Swapping residues in a minibinder against a TAP-like protein

The target is a TAP-like protein from Pseudomonadota, possibly a single domain of it: MPVALDEGEALAGIGWGQDNPAYRQVFSSTFLPSATFDELQWFNEFQRRTTSPENAVRFLSAFGDIDVRHRLALVHVPTLVIHSQRDGRIPIDSARKIAAAIPDAQFMSLESDGHLLLGREPAAREFVEAVRRFVAS

The starting minibinder is: EEFDIKEEAKKNAKEFAKFMGIYDEDDDDIVVVVEDDDDDDVVYVGVYIYDDDDDDEVSVLPRMRATKDGDFFPDPDETPVVEKKRN

Modelled complex:
Amino acid sequence: MPVALDEGEALAGIGWGQDNPAYRQVFSSTFLPSATFDELQWFNEFQRRTTSPENAVRFLSAFGDIDVRHRLALVHVPTLVIHSQRDGRIPIDSARKIAAAIPDAQFMSLESDGHLLLGREPAAREFVEAVRRFVAS
Amino acid sequence: EEFDIKEEAKKNAKEFAKFMGIYDEDDDDIVVVVEDDDDDDVVYVGVYIYDDDDDDEVSVLPRMRATKDGDFFPDPDETPVVEKKRN
Repeated sequence: MPVALDEGEALAGIGWGQDNPAYRQVFSSTFLPSATFDELQWFNEFQRRTTSPENAVRFLSAFGDIDVRHRLALVHVPTLVIHSQRDGRIPIDSARKIAAAIPDAQFMSLESDGHLLLGREPAAREFVEAVRRFVAS
Repeated sequence: EEFDIKEEAKKNAKEFAKFMGIYDEDDDDIVVVVEDDDDDDVVYVGVYIYDDDDDDEVSVLPRMRATKDGDFFPDPDETPVVEKKRN
């Protein structure tokens, strides 16, 4: 399933992404809907410092082309699939389908609306604790 | 040698993981690993949680690609999946 923001809209929006703060703010808020202003500012500055506009286009285009559904049945190791309950970019049903396609998979939802987790959210701690339990098992 | 691609990649991975609440410098079981590639201008970085008893590991971030120009972004050829575990 492709990401919610398709490449066509992202490429057409590159005119907006020519250092357009409003576009960047909208883009970042889809990853972190509950983030405070300071958290969004950190994330935007991190992206600006670490991702050129050209690489951002390559990254979004490459992710839009990813289709691994045919390979999931080949995953024969124990797997844990974790997904935020209210992820606005990728619906949780897509993660459930991934878990269902992997023979030895467990599925866990997190109480979060972010595609990325924020350090202050209890879900971040839940994520780490769940991974620790999984690794130890 | 003012720019160390490996050290910059580690720094970026730690900052990003700290922002998401999944990296703490005090946790001995969370490790940042840098992988060299044949291309001296590119390295890959992963953040993992390890089980010392069984030498098992799980990736908690997508593998990140870092370049000498300071870029740091997810490797587009990898699917974000929790790393496999040996029992």

All structures and binding effects here are computed predictions, not experimental findings.

The first mutant combines Asp27→Phe and Phe73→Leu. In the binder, loop residue Asp27 forms a salt bridge with target Arg132, and strand residue Phe73 rests on target Asn55. With both swaps in place, the target is predicted to be engaged about as well as by the starting design, which remains the running best. Phe27 only grazes Arg132, while Leu73 touches target Thr51 and Asn55. This salt bridge seems dispensable, unless the leucine compensates for it.

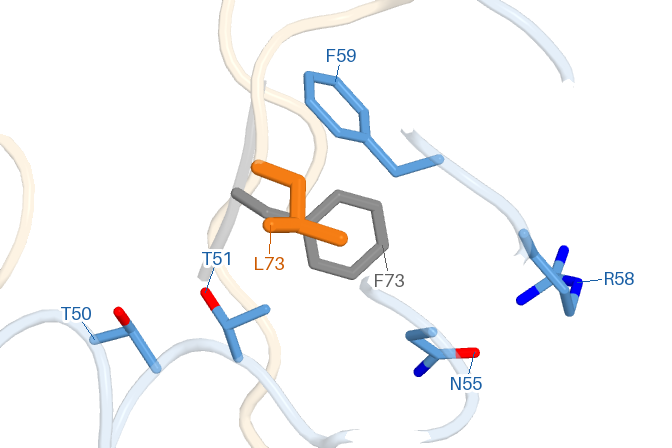
Phe73→Leu near target Thr51, Asn55 and Phe59, with the old side chain gray, the new one orange and target residues blue. Each close-up shows one of several predicted models, with close polar atoms joined by dashes; a bond that most other predictions lack is treated as absent in the text.

Pro76→Leu changes a binder loop residue that just brushes target Ala62. Predicted affinity stays about the same, and the swap is not kept. Leu76 lies against target Arg58 and Phe59, but the pose shifts, so the added packing may be offset elsewhere.

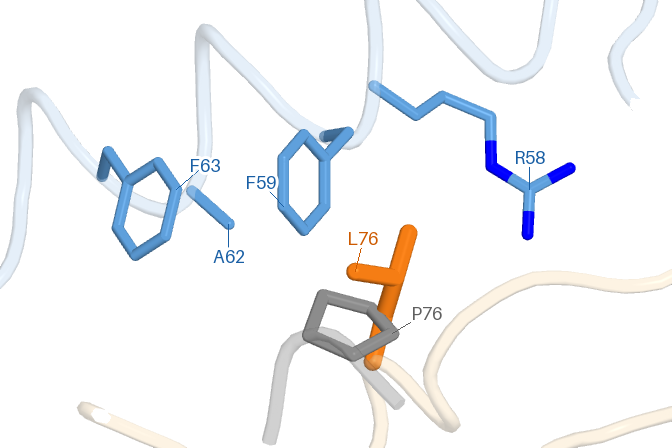
Pro76→Leu near target Arg58, Phe59 and Ala62.

Next come Glu15→Lys, Phe16→Ala and Val60→Ala. On the binder's first helix, Glu15 touches target Trp42 and pairs with Arg49, while Phe16 contacts target Phe46 and Leu116. The binder's Val60 meets target Phe127 and Val131. The trio is expected to weaken binding greatly, and no reliable pose emerges. Lysine would face a like charge, and the alanines strip away nonpolar surface; any of these could be responsible.

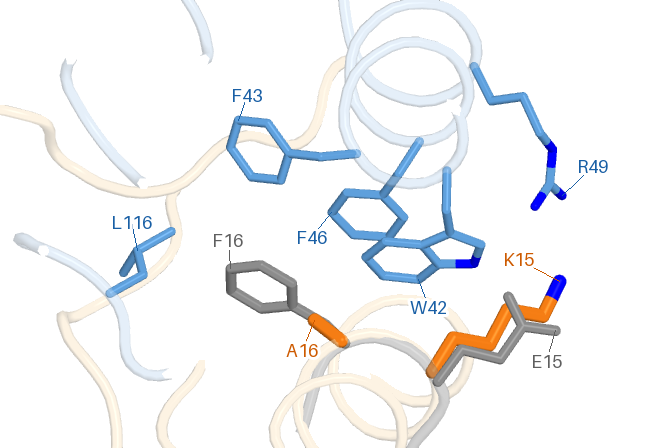
Glu15→Lys and Phe16→Ala near target Trp42, Phe46, Arg49 and Leu116.

Another mutant carries Met20→Gln, Asp77→Phe and Glu83→Thr. The binder's helical Met20 lies on target Leu116 and Leu117, while its loop residues Asp77 and Glu83 have no lasting contact. In the model, the set appears to improve binding, and it becomes the running best. Gln20 keeps both leucine contacts and adds a hydrogen bond to the Leu117 backbone. Phe77 skims target Ile66, Thr83 settles on target Val77 and Thr79, and the binder's Val82 makes a backbone hydrogen bond with target Leu80. Either the new amide or the anchored tail could explain the gain.

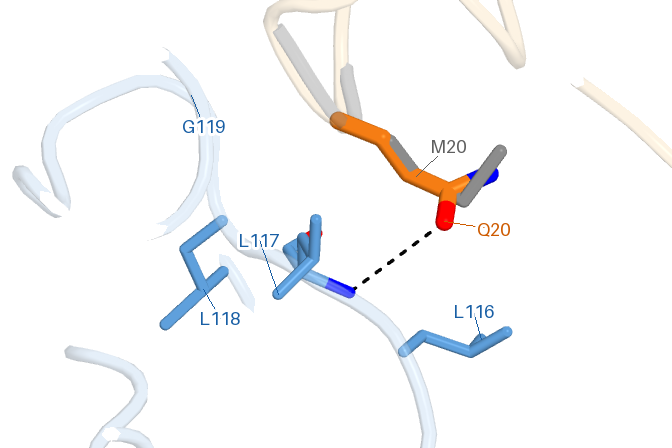
Met20→Gln near target Leu116, Leu117 and Gly119.

Glu57→Met alters a binder strand residue in faint contact with target Val135. In the computational screen, it is predicted to strengthen binding and joins the running best. Met57 hardly touches Val135 either, and the binder's Val82 and Thr83 lose some packing, so the contacts do not explain the result.

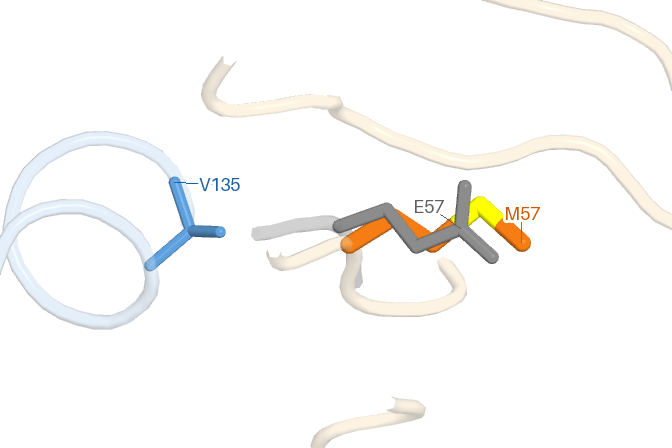
Glu57→Met near target Val135.

Asn12→Trp, Phe16→Met and Asp29→Glu are tried together. The binder's helical Asn12 touches target Phe46 and hydrogen-bonds to Arg49, its Phe16 sits on target Phe46 and Leu116, and its loop residue Asp29 pairs with target Arg132. The affinity forecast is a steep decline from the running best, without a dependable pose. Tryptophan may crowd the helix face, methionine lacks a ring, and glutamate holds its charge farther out, but their effects cannot be separated.

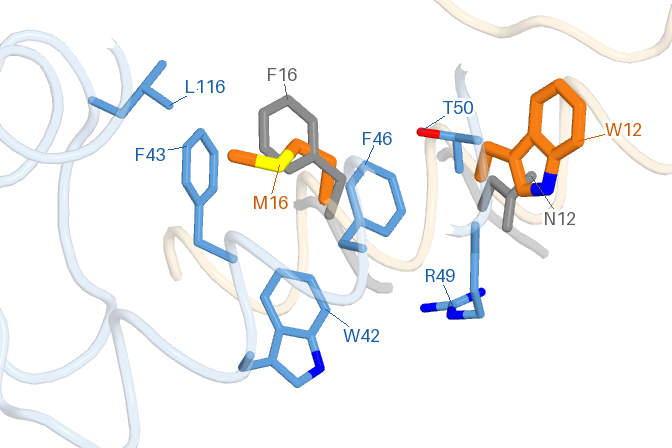
Phe16→Met and Asn12→Trp near target Phe46, Arg49 and Leu116.

Glu15→Ala and Phe19→Glu both change the binder's first helix. Glu15 pairs with target Arg49, and Phe19 nestles among target Leu32, Glu39, Trp42, Phe43 and Leu118, its backbone bonded to Gly119. With these swaps, modelled engagement is far poorer than for the running best, and no convincing complex forms. Putting a carboxylate into a largely oily pocket beside Glu39 is probably costly, as may be losing the salt bridge.

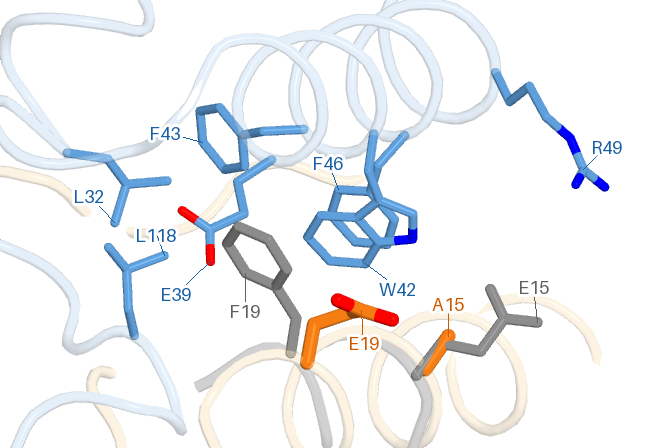
Phe19→Glu and Glu15→Ala near target Leu32, Glu39, Trp42, Phe43 and Arg49.

The next mutant has Gln20→Phe, Pro74→Phe and Pro76→Leu. Gln20 holds target Leu116 and Leu117, while the two binder prolines lie by target Phe59. Predicted affinity falls sharply. Phe20 loses the hydrogen bond and takes over target Leu32 and Phe43 from the binder's Phe19. Phe74 moves to target Phe46, and Leu76 to target Phe31, His115 and Leu116. The new rings may displace good contacts, since Leu76 alone was tolerated earlier.

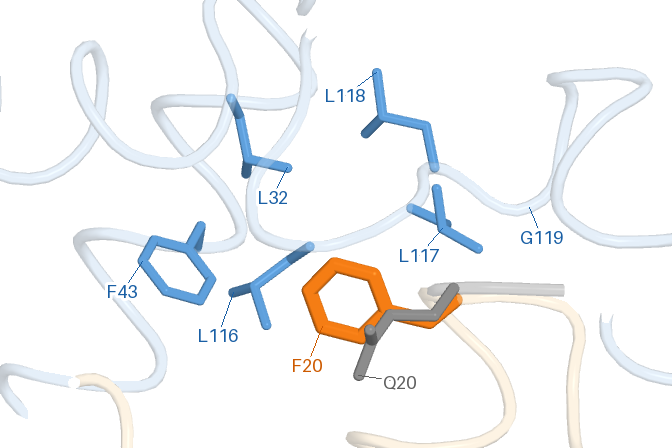
Gln20→Phe near target Leu32, Phe43, Leu116 and Leu117.

Gln20→Met comes with Phe72→His and Lys84→Trp. Gln20 bonds to the backbone of target Leu117, the binder's strand residue Phe72 covers target Phe46 and Thr50, and its tail residue Lys84 makes a backbone hydrogen bond with target Pro78. The combination is expected to weaken binding. Met20 and Trp84 both lose those hydrogen bonds, with Trp84 lying on target Val77 and Thr79. The smaller, more polar His72 keeps Thr50 but leaves Phe46. Each loss could contribute.

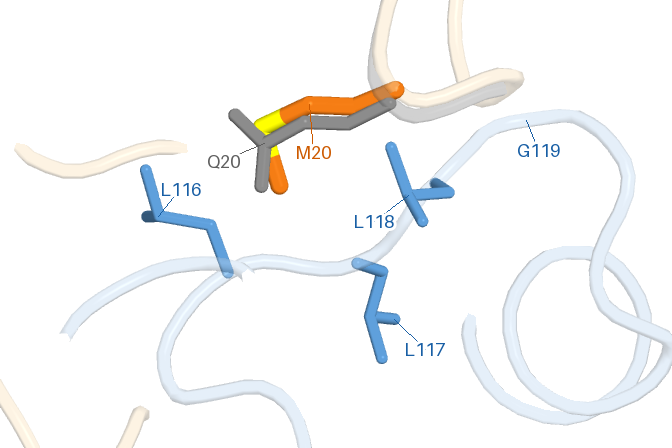
Gln20→Met near target Leu116 and Leu117.

Phe19→Leu, Arg65→Lys and Val81→Ala follow. In the binder, Phe19 fills the pocket around target Trp42 and Phe43, Arg65 makes no stable contact, and Val81 lightly touches a patch including target Thr79 and Ile102. The modelled swaps appear to impair binding severely. Of the pocket's side chains, Leu19 reaches only Trp42. Lys65 stays unengaged, and Ala81 makes a backbone bond with target Ile82. An underfilled pocket is the likeliest cause, though it is not tested alone.

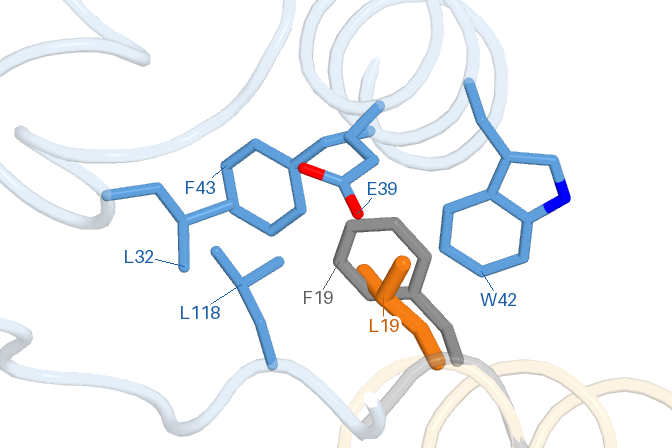
Phe19→Leu near target Leu32, Trp42, Phe43 and Leu118.

Gln20→Met is now paired with Asp71→Ser. Gln20 bonds to target Leu117, and the binder's strand residue Asp71 hydrogen-bonds to target Ser52 and Asn55. The screen predicts weaker binding. Met20 retains only Leu116, and the shorter Ser71 only Asn55. Both returns to methionine fare worse, which suggests that the amide helps, although other swaps accompany each.

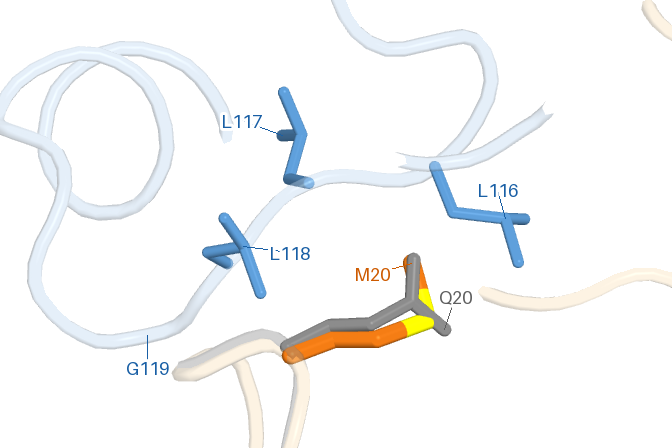
Gln20→Met beside target Leu116, Leu117 and Leu118.

Phe16→Trp, Ile22→Gly and Ile49→Val alter three hydrophobic binder residues. Phe16 contacts target Phe46 and Leu116, loop residue Ile22 target Phe127 and Val128, and strand residue Ile49 target Val131 and Arg132. Computed affinity shows a large drop from the running best, and the pose is uncertain. Tryptophan may be too bulky, while glycine and valine offer less surface for packing.

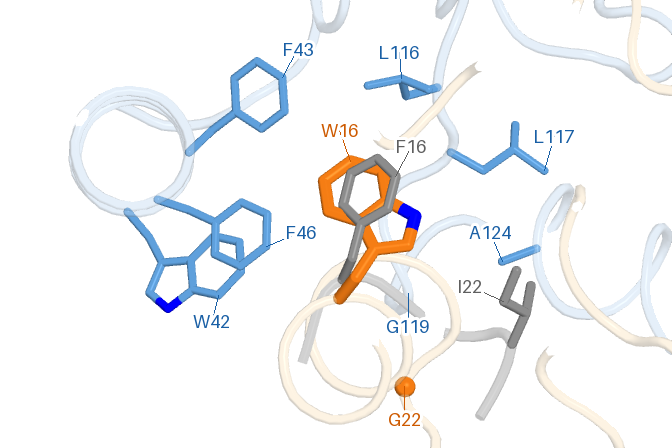
Phe16→Trp and Ile22→Gly near target Phe46, Leu116 and Ala124.

Ile49→Trp, Phe72→Leu and Phe73→Tyr all fall on binder strands. Ile49 leans on target Val131 and Arg132, Phe72 on target Phe46 and Thr50, and Phe73 on target Asn55. With these in place, the target is predicted to be held much less well, and the binder cannot be placed with confidence. Excess bulk at 49 or the missing ring at 72 are plausible causes.

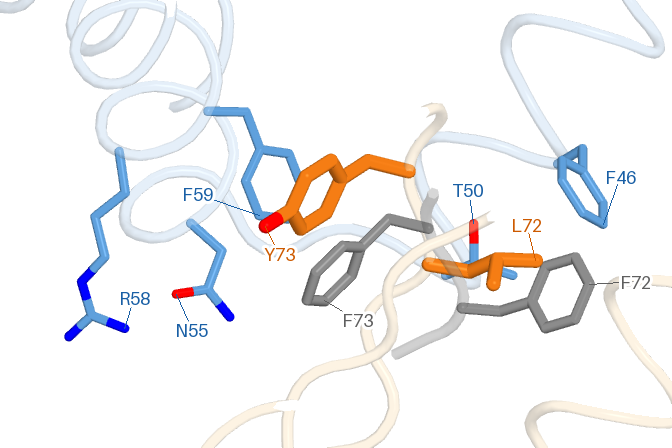
Phe72→Leu and Phe73→Tyr near target Phe46, Thr50 and Asn55.

Another mutant joins Glu8→Asp, Gly21→Met and Lys84→Met. The binder's Glu8 grazes target Arg49, its Gly21 just after the helix skims target Gly119, Ala124 and Val128, and its Lys84 bonds to target Pro78. Predicted affinity goes down a long way. Asp8 loses touch, and Met84 trades Pro78 for target Val77 and Thr79. Met21 presses on Gly119, and the binder's Phe19 loses its backbone bond there, hinting that this turn has little room for a side chain.

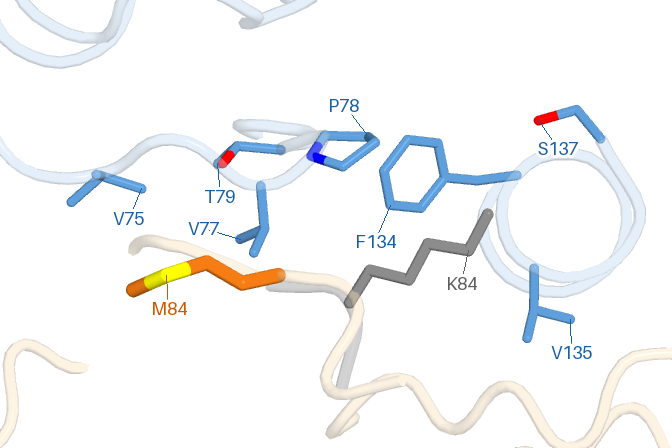
Lys84→Met near target Val77, Pro78 and Thr79.

Arg65→Leu and Val82→Trp come next. The binder's strand residue Arg65 has no persistent partner, while its Val82 bonds to the backbone of target Leu80 and touches Phe127. The pair is expected to weaken binding. Leu65 remains unengaged, and Trp82 keeps the old contacts while adding target Ile82, so the contacts offer no clear explanation.

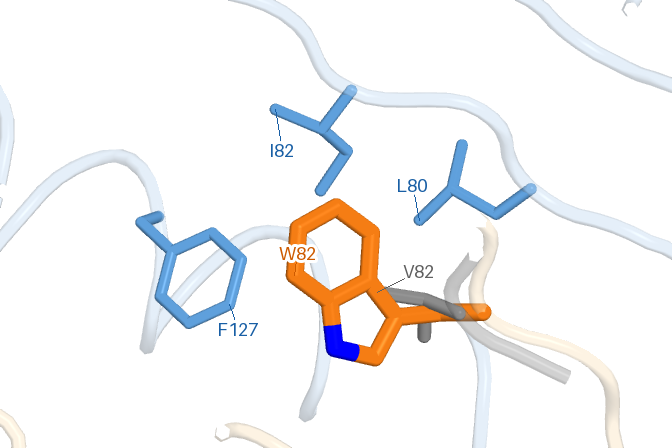
Val82→Trp near target Leu80, Ile82 and Phe127.

Asp29→Pro replaces a binder loop residue that forms a salt bridge with target Arg132. By prediction, it appears to impair binding greatly. Pro29 makes no lasting contact, the pose shifts, and the binder's Asn12 and Phe19 lose their hydrogen bonds to target Arg49 and Gly119. This lone swap shows that the position matters in the model, whether through charge or loop shape.

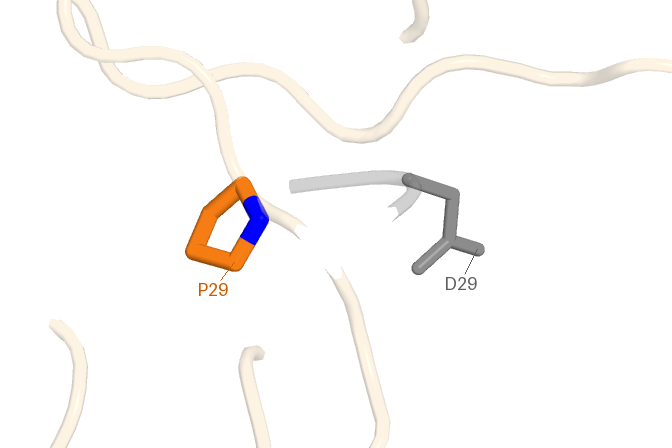
Asp29→Pro, with the old binder laid onto the new pose and no target residue close enough to draw.

Asp29→Asn is combined with Val58→Gln. Asp29 pairs with target Arg132, and the binder's strand residue Val58 rests on target Val131, Phe134 and Val135. The screen predicts much weaker binding. Asn29 loses the salt bridge despite its similar shape, which suggests that charge counts. The polar Gln58 keeps only Val135 and may also suit this greasy patch poorly.

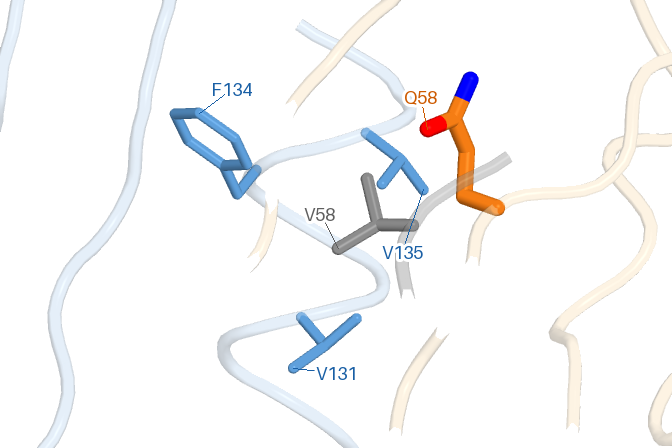
Val58→Gln near target Val131, Phe134 and Val135.

Gln20→Asn, Gly21→Arg and Asp54→Glu make up another mutant. Gln20 bonds to target Leu117, Gly21 lies by target Gly119, and the binder's loop residue Asp54 brushes target Ala136. The affinity estimate is far below that of the running best, with no trustworthy pose. Asparagine may be too short to reach, and arginine may crowd the turn.

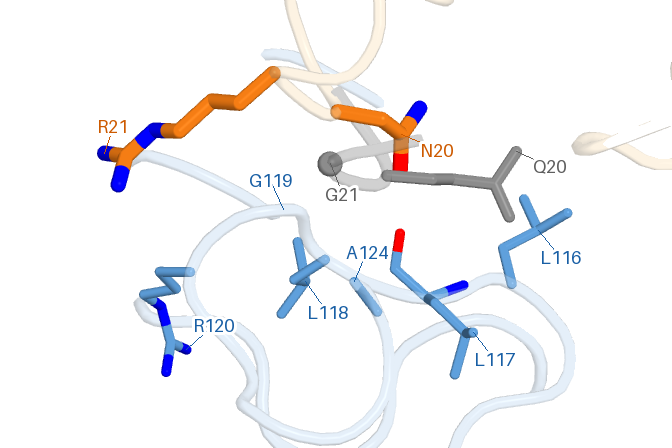
Gln20→Asn and Gly21→Arg near target Leu117, Gly119 and Ala124.

Ile22→Val and Val58→Ala each trim a binder side chain. Ile22 sits on target Phe127 and Val128, and Val58 on target Val131, Phe134 and Val135. With both in place, the target is predicted to be engaged better, making this the running best. Val22 keeps both partners, and Ala58 keeps Phe134 and Val135. The binder's Val82 regains packing with target Leu80 and Phe134, and its Thr83 with target Val77. Smaller nonpolar groups may let the tail seat more closely, though neither swap can be credited alone.

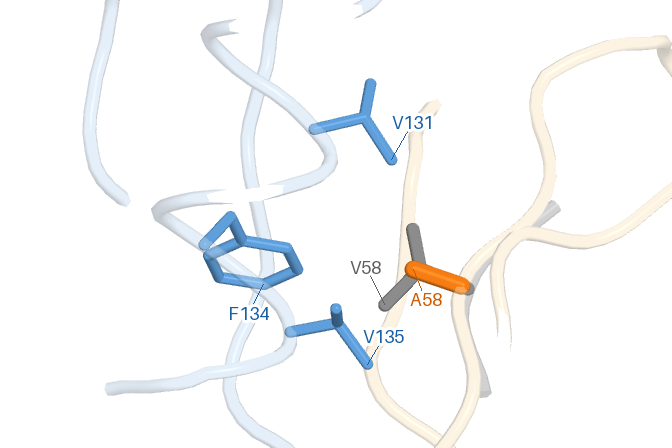
Val58→Ala near target Val131, Phe134 and Val135.

That mutant is the best overall, with a confidently modelled interface and far better predicted binding than the start. It carries Met20→Gln, Ile22→Val, Glu57→Met, Val58→Ala, Asp77→Phe and Glu83→Thr.

Its sequence is: EEFDIKEEAKKNAKEFAKFQGVYDEDDDDIVVVVEDDDDDDVVYVGVYIYDDDDDDMASVLPRMRATKDGDFFPDPFETPVVTKKRN

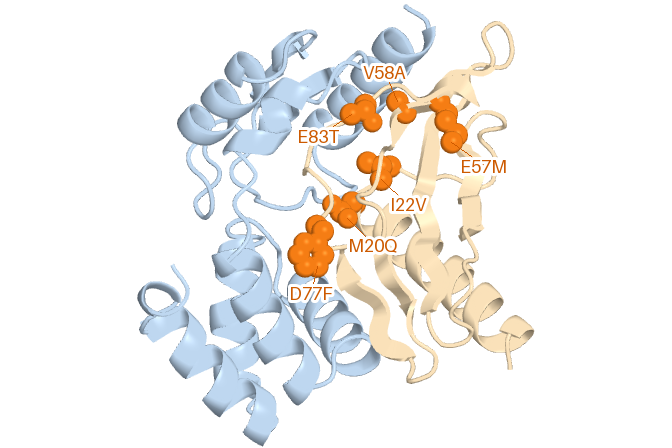
The whole final complex, with the target pale blue, the binder pale orange and side chains that differ from the start as orange spheres.

For this target, the predictions favor phenylalanines at binder positions 16, 19 and 72, against the hydrophobic surface around target Trp42, Phe43, Phe46 and Leu116. They favor modest nonpolar side chains at 22, 49, 58 and 60, along the target helix from Phe127 to Val135. Polar partners complete the fit: Asn12 and Glu15 for target Arg49, Asp29 for target Arg132, and Asp71 for target Ser52 and Asn55. Glutamine is preferred at 20, although its hydrogen bond is absent from the final model. The binder's tail, from Val81 to Lys84, is best left running along target Pro78 to Leu80 with its backbone hydrogen bonds intact.

The predictions argue against replacing Asp29, shrinking or charging Phe19, adding a side chain at Gly21, and putting bulky rings at 12, 20 or 49. Most of these warnings rest on combined swaps, so they are less certain than the one against proline at 29.